Side-chain swaps in a nanobody modelled against HisIE

The target was the bifunctional histidine biosynthesis protein HisIE from an unclassified Chloroflexota organism, possibly a single domain of it. The site comprised a helical face rich in charged and polar residues, together with neighbouring strands.

Target sequence: MALKYDDRGLIPAIIQDDDSGEVLTLFWMNDEAVRQTAESRQVWRYSREHQKLMRKGETSGNYLNVRRVLYDCDEDALVVRVQPTGPACHTGERSCFYRELDVPQSD

Starting nanobody sequence: QWQLVESGGGLVQAGGSLRLSCTASGFAVSENLIGWYRQTAGNEREWVAFILRDGDTYYADSVKGRFTISRDNAKNTVYLQMNSLKPEDTAVYYCATSAILRGRLTVYWGQGTPVTVSS

All structures and binding outcomes were predicted by computation, and none was measured. Numbering is sequential along each chain and follows no antibody scheme.

At the start, the binder's CDR loops met the target helix carrying D31, E32, R35, A38 and E39, while binder W47, F50 and Y58 covered a strand patch around target W44 and L53. Each trial altered the incumbent, the best binder so far, and was compared with it. Swaps were carried forward only after a predicted gain.

1. Swapping L to Y at position 33 and F to M at position 50 gave a predicted loss. Binder L33 in CDR1 had rested against target E32, and binder F50 in CDR2 against target Q36, W44 and L53. The variant could not be placed reliably, so lost aromatic packing was only a possible cause.

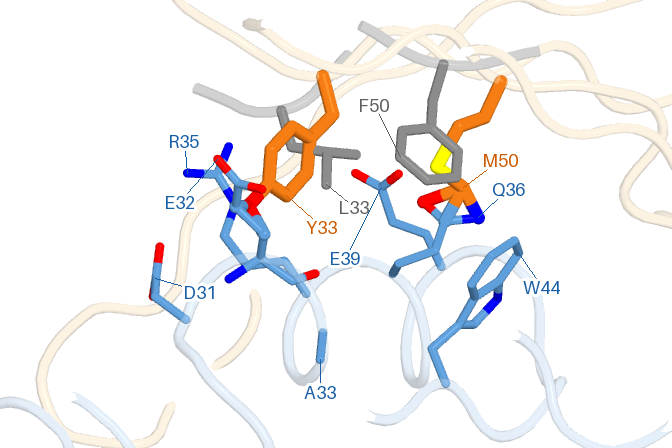
L to Y at position 33 and F to M at position 50, with old side chains gray, new ones orange and target residues, including E32, Q36 and W44, blue. In every panel, a dashed line is a polar contact in that particular model; only those that persist from model to model count as bonds in the text.

2. A predicted loss followed L to D at position 33 with F to H at position 50. No dependable binding arrangement emerged. Aspartate may have been repelled by target E32, and histidine may have been too polar for target W44 and L53.

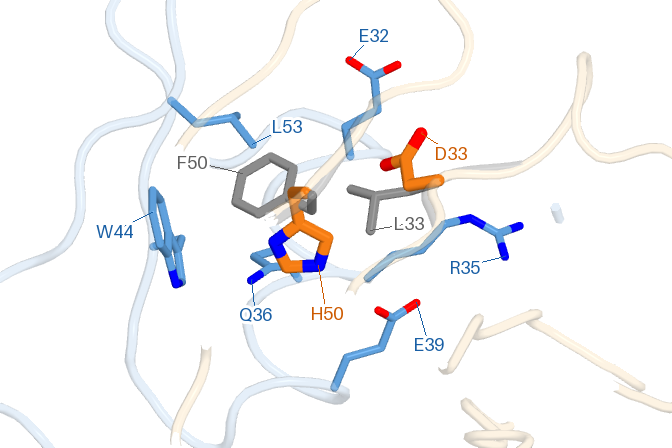
L to D at position 33 and F to H at position 50, overlaid on the earlier pose near target E32, W44 and L53.

3. Changing A to R at position 99 produced a predicted gain and a new incumbent. This CDR3 residue only grazed target R35 before and after, so its own contacts did not explain the result. Elsewhere, binder Y37 gained a hydrogen bond to target Q36, binder I100 moved from target L3 to R35, and binder G103 lost its backbone hydrogen bond to target Y71. The loop may therefore have settled differently.

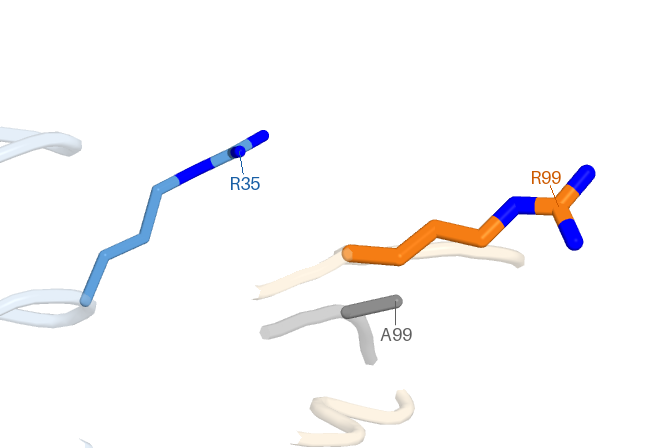
A to R at position 99, beside target R35.

4. Together, L to N at position 33, F to I at position 50 and R to F at position 102 caused a large predicted loss. Binder R102 had scarcely reached target M1, whereas binder L33 and F50 had lain against the helix and strand patch. That made the first two swaps likelier causes, although the variant's placement was uncertain.

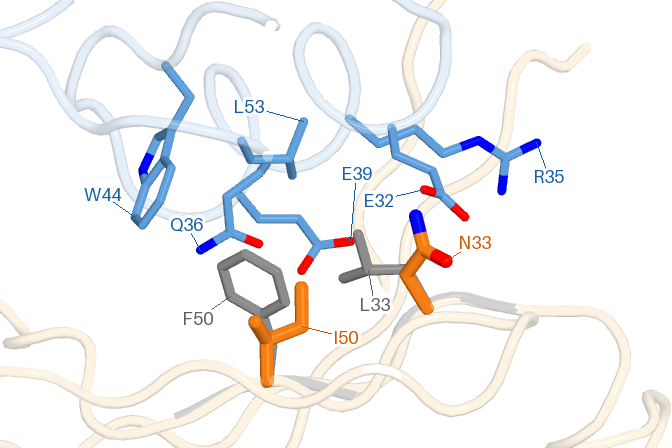
L to N at position 33 and F to I at position 50, overlaid on the earlier pose near target E32, Q36 and W44.

5. The single swap of F to Y at position 50 brought a large predicted loss. Adding just a hydroxyl left the complex without a trustworthy model. The space bounded by target Q36, W44 and L53 perhaps lacked room for that group, or a partner to offset the cost of burying it.

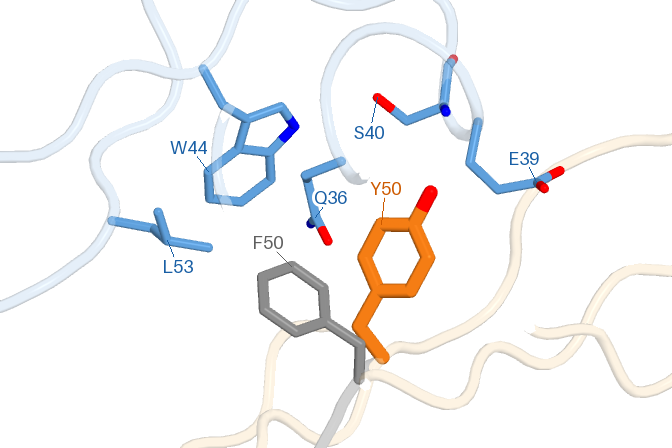
F to Y at position 50, among target Q36, W44 and L53.

6. With V to A at position 107, the predicted loss was large. Binder V107 in CDR3 had leaned on target E39, and the variant had no well-defined placement. Alanine was probably too short to preserve that packing.

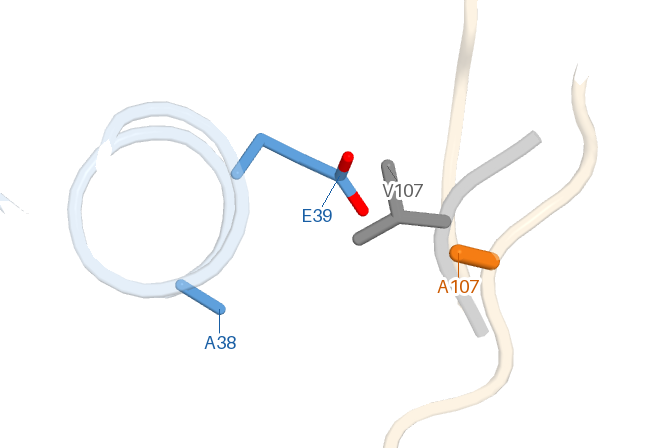
V to A at position 107, near target A38 and E39.

7. Swapping A to M at position 96 led to a large predicted loss. Binder A96, at the base of CDR3, had only brushed target E39. The new contacts could not be established, but methionine may have crowded the interface or the loop itself.

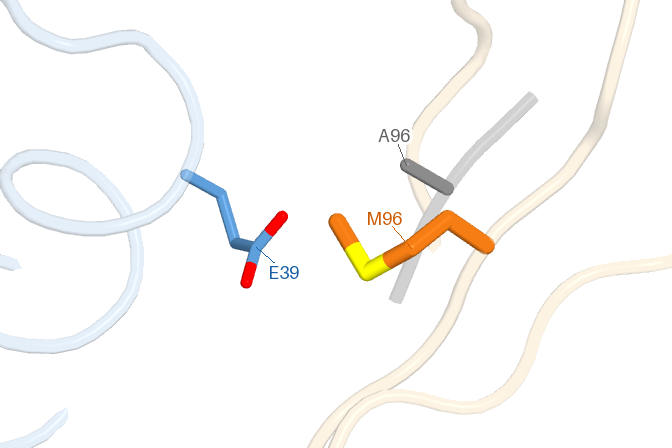
A to M at position 96, near target E39.

8. Pairing L to T at position 52 with R to K at position 53 yielded a predicted gain, and both CDR2 swaps were kept. Binder T52 preserved the packing against target E32. Binder R53 had formed salt bridges with target D31 and E32 but lay near the like-charged target R35; the lysine still touched E32 and made a backbone hydrogen bond with it. Reduced repulsion, or a more polar neighbour for target E32, may have outweighed the lost salt bridges.

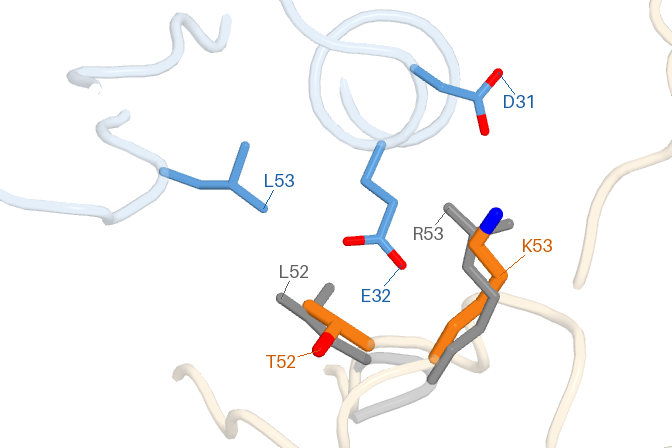
L to T at position 52 and R to K at position 53, with target D31, E32 and L53.

9. A large predicted loss came from L to V at position 33 with Y to D at position 58. Valine still met target E32, and binder N32 gained a hydrogen bond to target R35. Binder Y58, however, had covered target K52 and L53 and hydrogen-bonded to the latter's backbone, while aspartate only skimmed target W44 and L53. Removing the tyrosine was thus the more plausible cause.

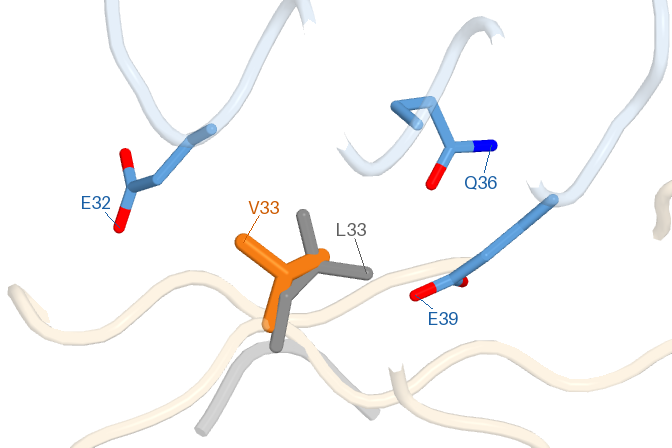
L to V at position 33, with target E32, Q36 and E39.

10. Combining T to Y at position 52, T to K at position 97 and I to Q at position 100 gave a large predicted loss. Binder T52 had contacted target E32, binder T97 had grazed target E39, and binder I100 had lain along target R35. Without a reliable model, added bulk could not be distinguished from lost nonpolar packing as the cause.

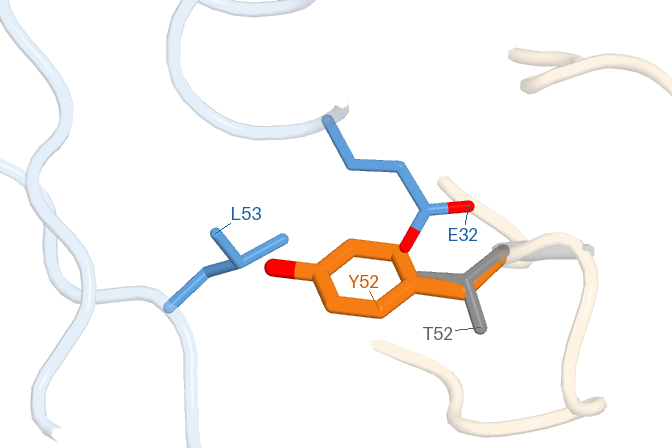
T to Y at position 52, overlaid on the earlier pose near target E32 and L53.

11. For L to N at position 33, T to H at position 52 and A to Y at position 96, the result was a large predicted loss. The replaced residues had faced target E32 or, lightly, E39, and the new arrangement was unresolved. As in trial 7, a bulky side chain at binder position 96 may have been hard to accommodate.

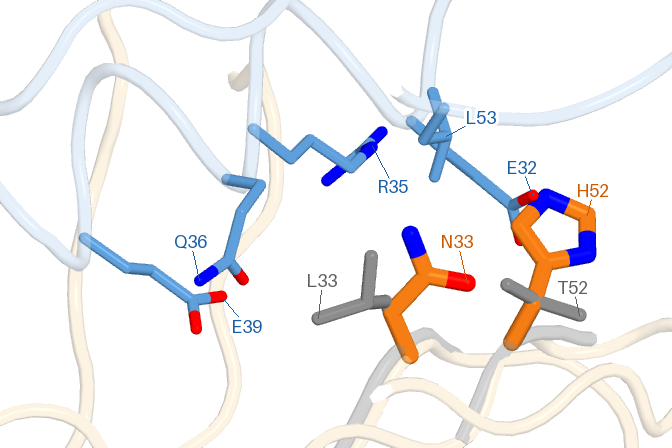
L to N at position 33 and T to H at position 52, overlaid on the earlier pose near target E32, Q36 and L53.

12. Swapping L to Y at position 33 and T to M at position 52 resulted in a large predicted loss. Both original residues had rested on target E32, so enlarging them together may have crowded that spot. The modelled placement was too uncertain to confirm this.

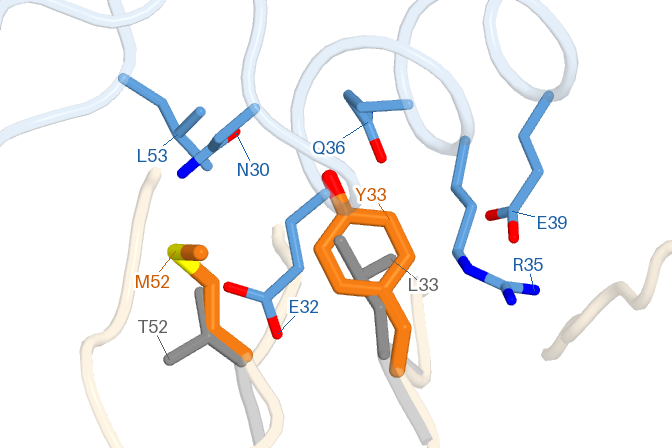
L to Y at position 33 and T to M at position 52, overlaid on the earlier pose near target E32, R35 and Q36.

13. A predicted gain followed L to K at position 33, D to S at position 54 and L to E at position 101, and all three entered the incumbent. Where leucine had met only target E32, binder K33 lay along target E32, R35 and Q36, hydrogen-bonded to Q36 and formed a salt bridge with target E39. Binder positions 54 and 101 had no persistent target contact before or after, and binder K53 lost its packing against target E32. Lysine's reach and charge offered a plausible explanation, although this trial did not isolate it.

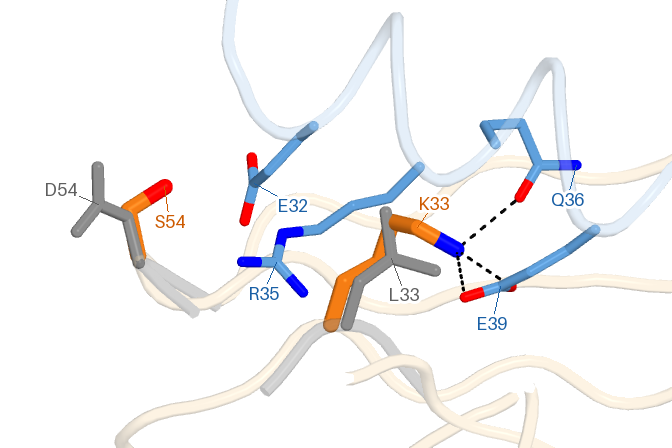
L to K at position 33 and D to S at position 54, with target E32, R35, Q36 and E39.

14. Changing S to H at position 98 incurred a large predicted loss. Binder S98 in CDR3 had hydrogen-bonded to target R35 and E39 through both backbone and side chain. The variant could not be positioned with confidence; a ring probably did not fit where serine had approached so closely.

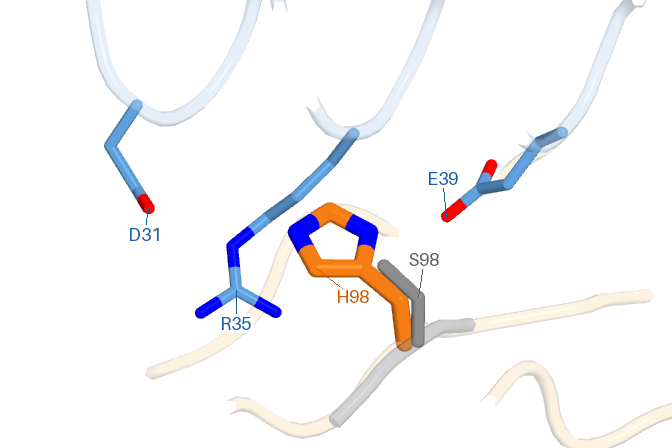
S to H at position 98, overlaid on the earlier pose near target D31, R35 and E39.

15. The combination of R to E at position 99, I to Y at position 100 and V to H at position 107 gave a predicted loss. Binder E99 formed a salt bridge with target R35, which binder L105 now also touched, while binder Y100 and H107 added packing against target L3 and A38, respectively. However, binder S98 lost its side-chain hydrogen bond to target R35 and its hydrogen bonding to target E39. The added contacts apparently did not compensate.

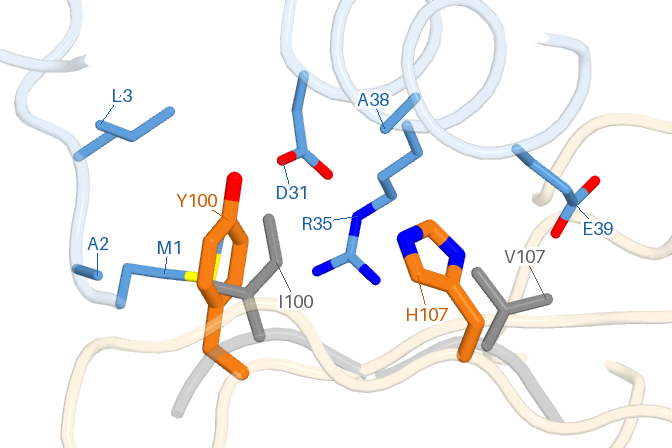
I to Y at position 100 and V to H at position 107, with target M1, L3, R35, A38 and E39.

16. On its own, K to Y at position 33 produced a large predicted loss. Tyrosine hydrogen-bonded to target E39 and the backbone of target R35 and Q36, and binder N32 and R102 gained hydrogen bonds too. Yet the salt bridge to target E39 vanished, and target R35 lost its packing with binder I100 and its bond to the binder S98 side chain. This suggested that neutral hydrogen bonds could not replace a well-placed positive charge.

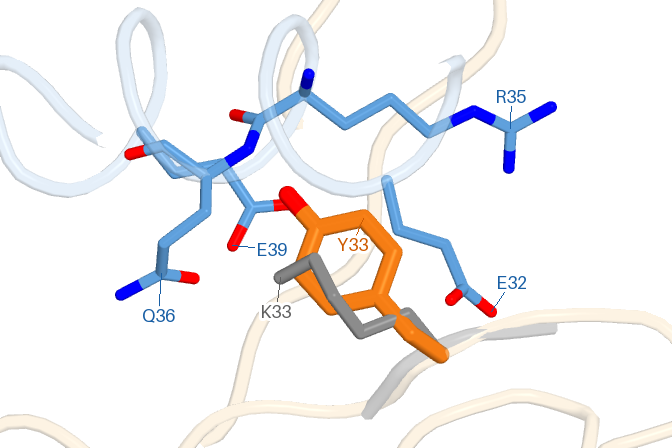
K to Y at position 33, with target E32, R35, Q36 and E39.

17. Reverting K to L at position 33 and R to A at position 99 caused a large predicted loss. Leucine retained only the contact with target E32, giving up those with target R35, Q36 and E39, while binder position 99 remained marginal to target R35. The contacts pointed to the lysine, but trial 3 indicated that the arginine could also have contributed.

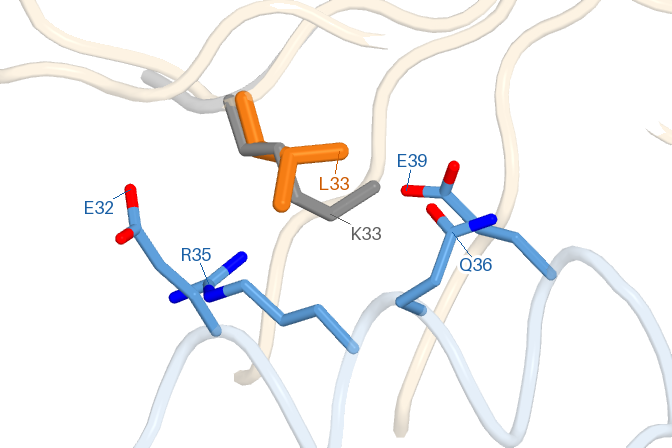
K to L at position 33, with target E32, R35, Q36 and E39.

The best design was the incumbent from trial 13, which showed a large predicted gain over the start and a confidently modelled interface. It carried R99 from trial 3, T52 and K53 from trial 8, and K33, S54 and E101 from trial 13.

Final nanobody sequence: QWQLVESGGGLVQAGGSLRLSCTASGFAVSENKIGWYRQTAGNEREWVAFITKSGDTYYADSVKGRFTISRDNAKNTVYLQMNSLKPEDTAVYYCATSRIERGRLTVYWGQGTPVTVSS

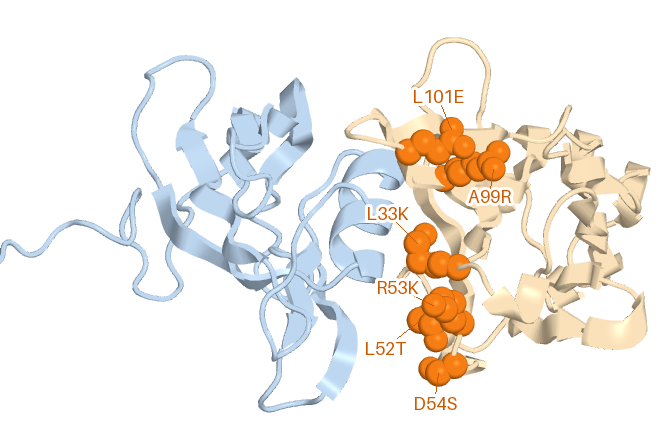
The whole final complex, with the target pale blue, the binder pale orange and side chains that differ from the start as orange spheres.

The predictions favored a binder that surrounded target E39: a long, positive K33 for the salt bridge, a small S98 and framework Y37 for hydrogen bonds, and V107 for packing. Nonpolar binder I100 and L105 covered target R35 and A38 along the same helix. On the strands, aromatic binder W47, F50 and Y58 carried the interface around target W44 and L53, although W47, like Y37 and L105, was never varied. The models also preferred binder T52 and K53 as a pair beside target E32, and arginine at binder position 99 despite its minimal contact.

In the binder, the predictions argued against tyrosine at 33 or 50, bulk at 96 or 98, alanine at 107 and, less directly, removing the ring at 58. They also disfavored variants that added contacts while disturbing the hydrogen bonds of binder S98.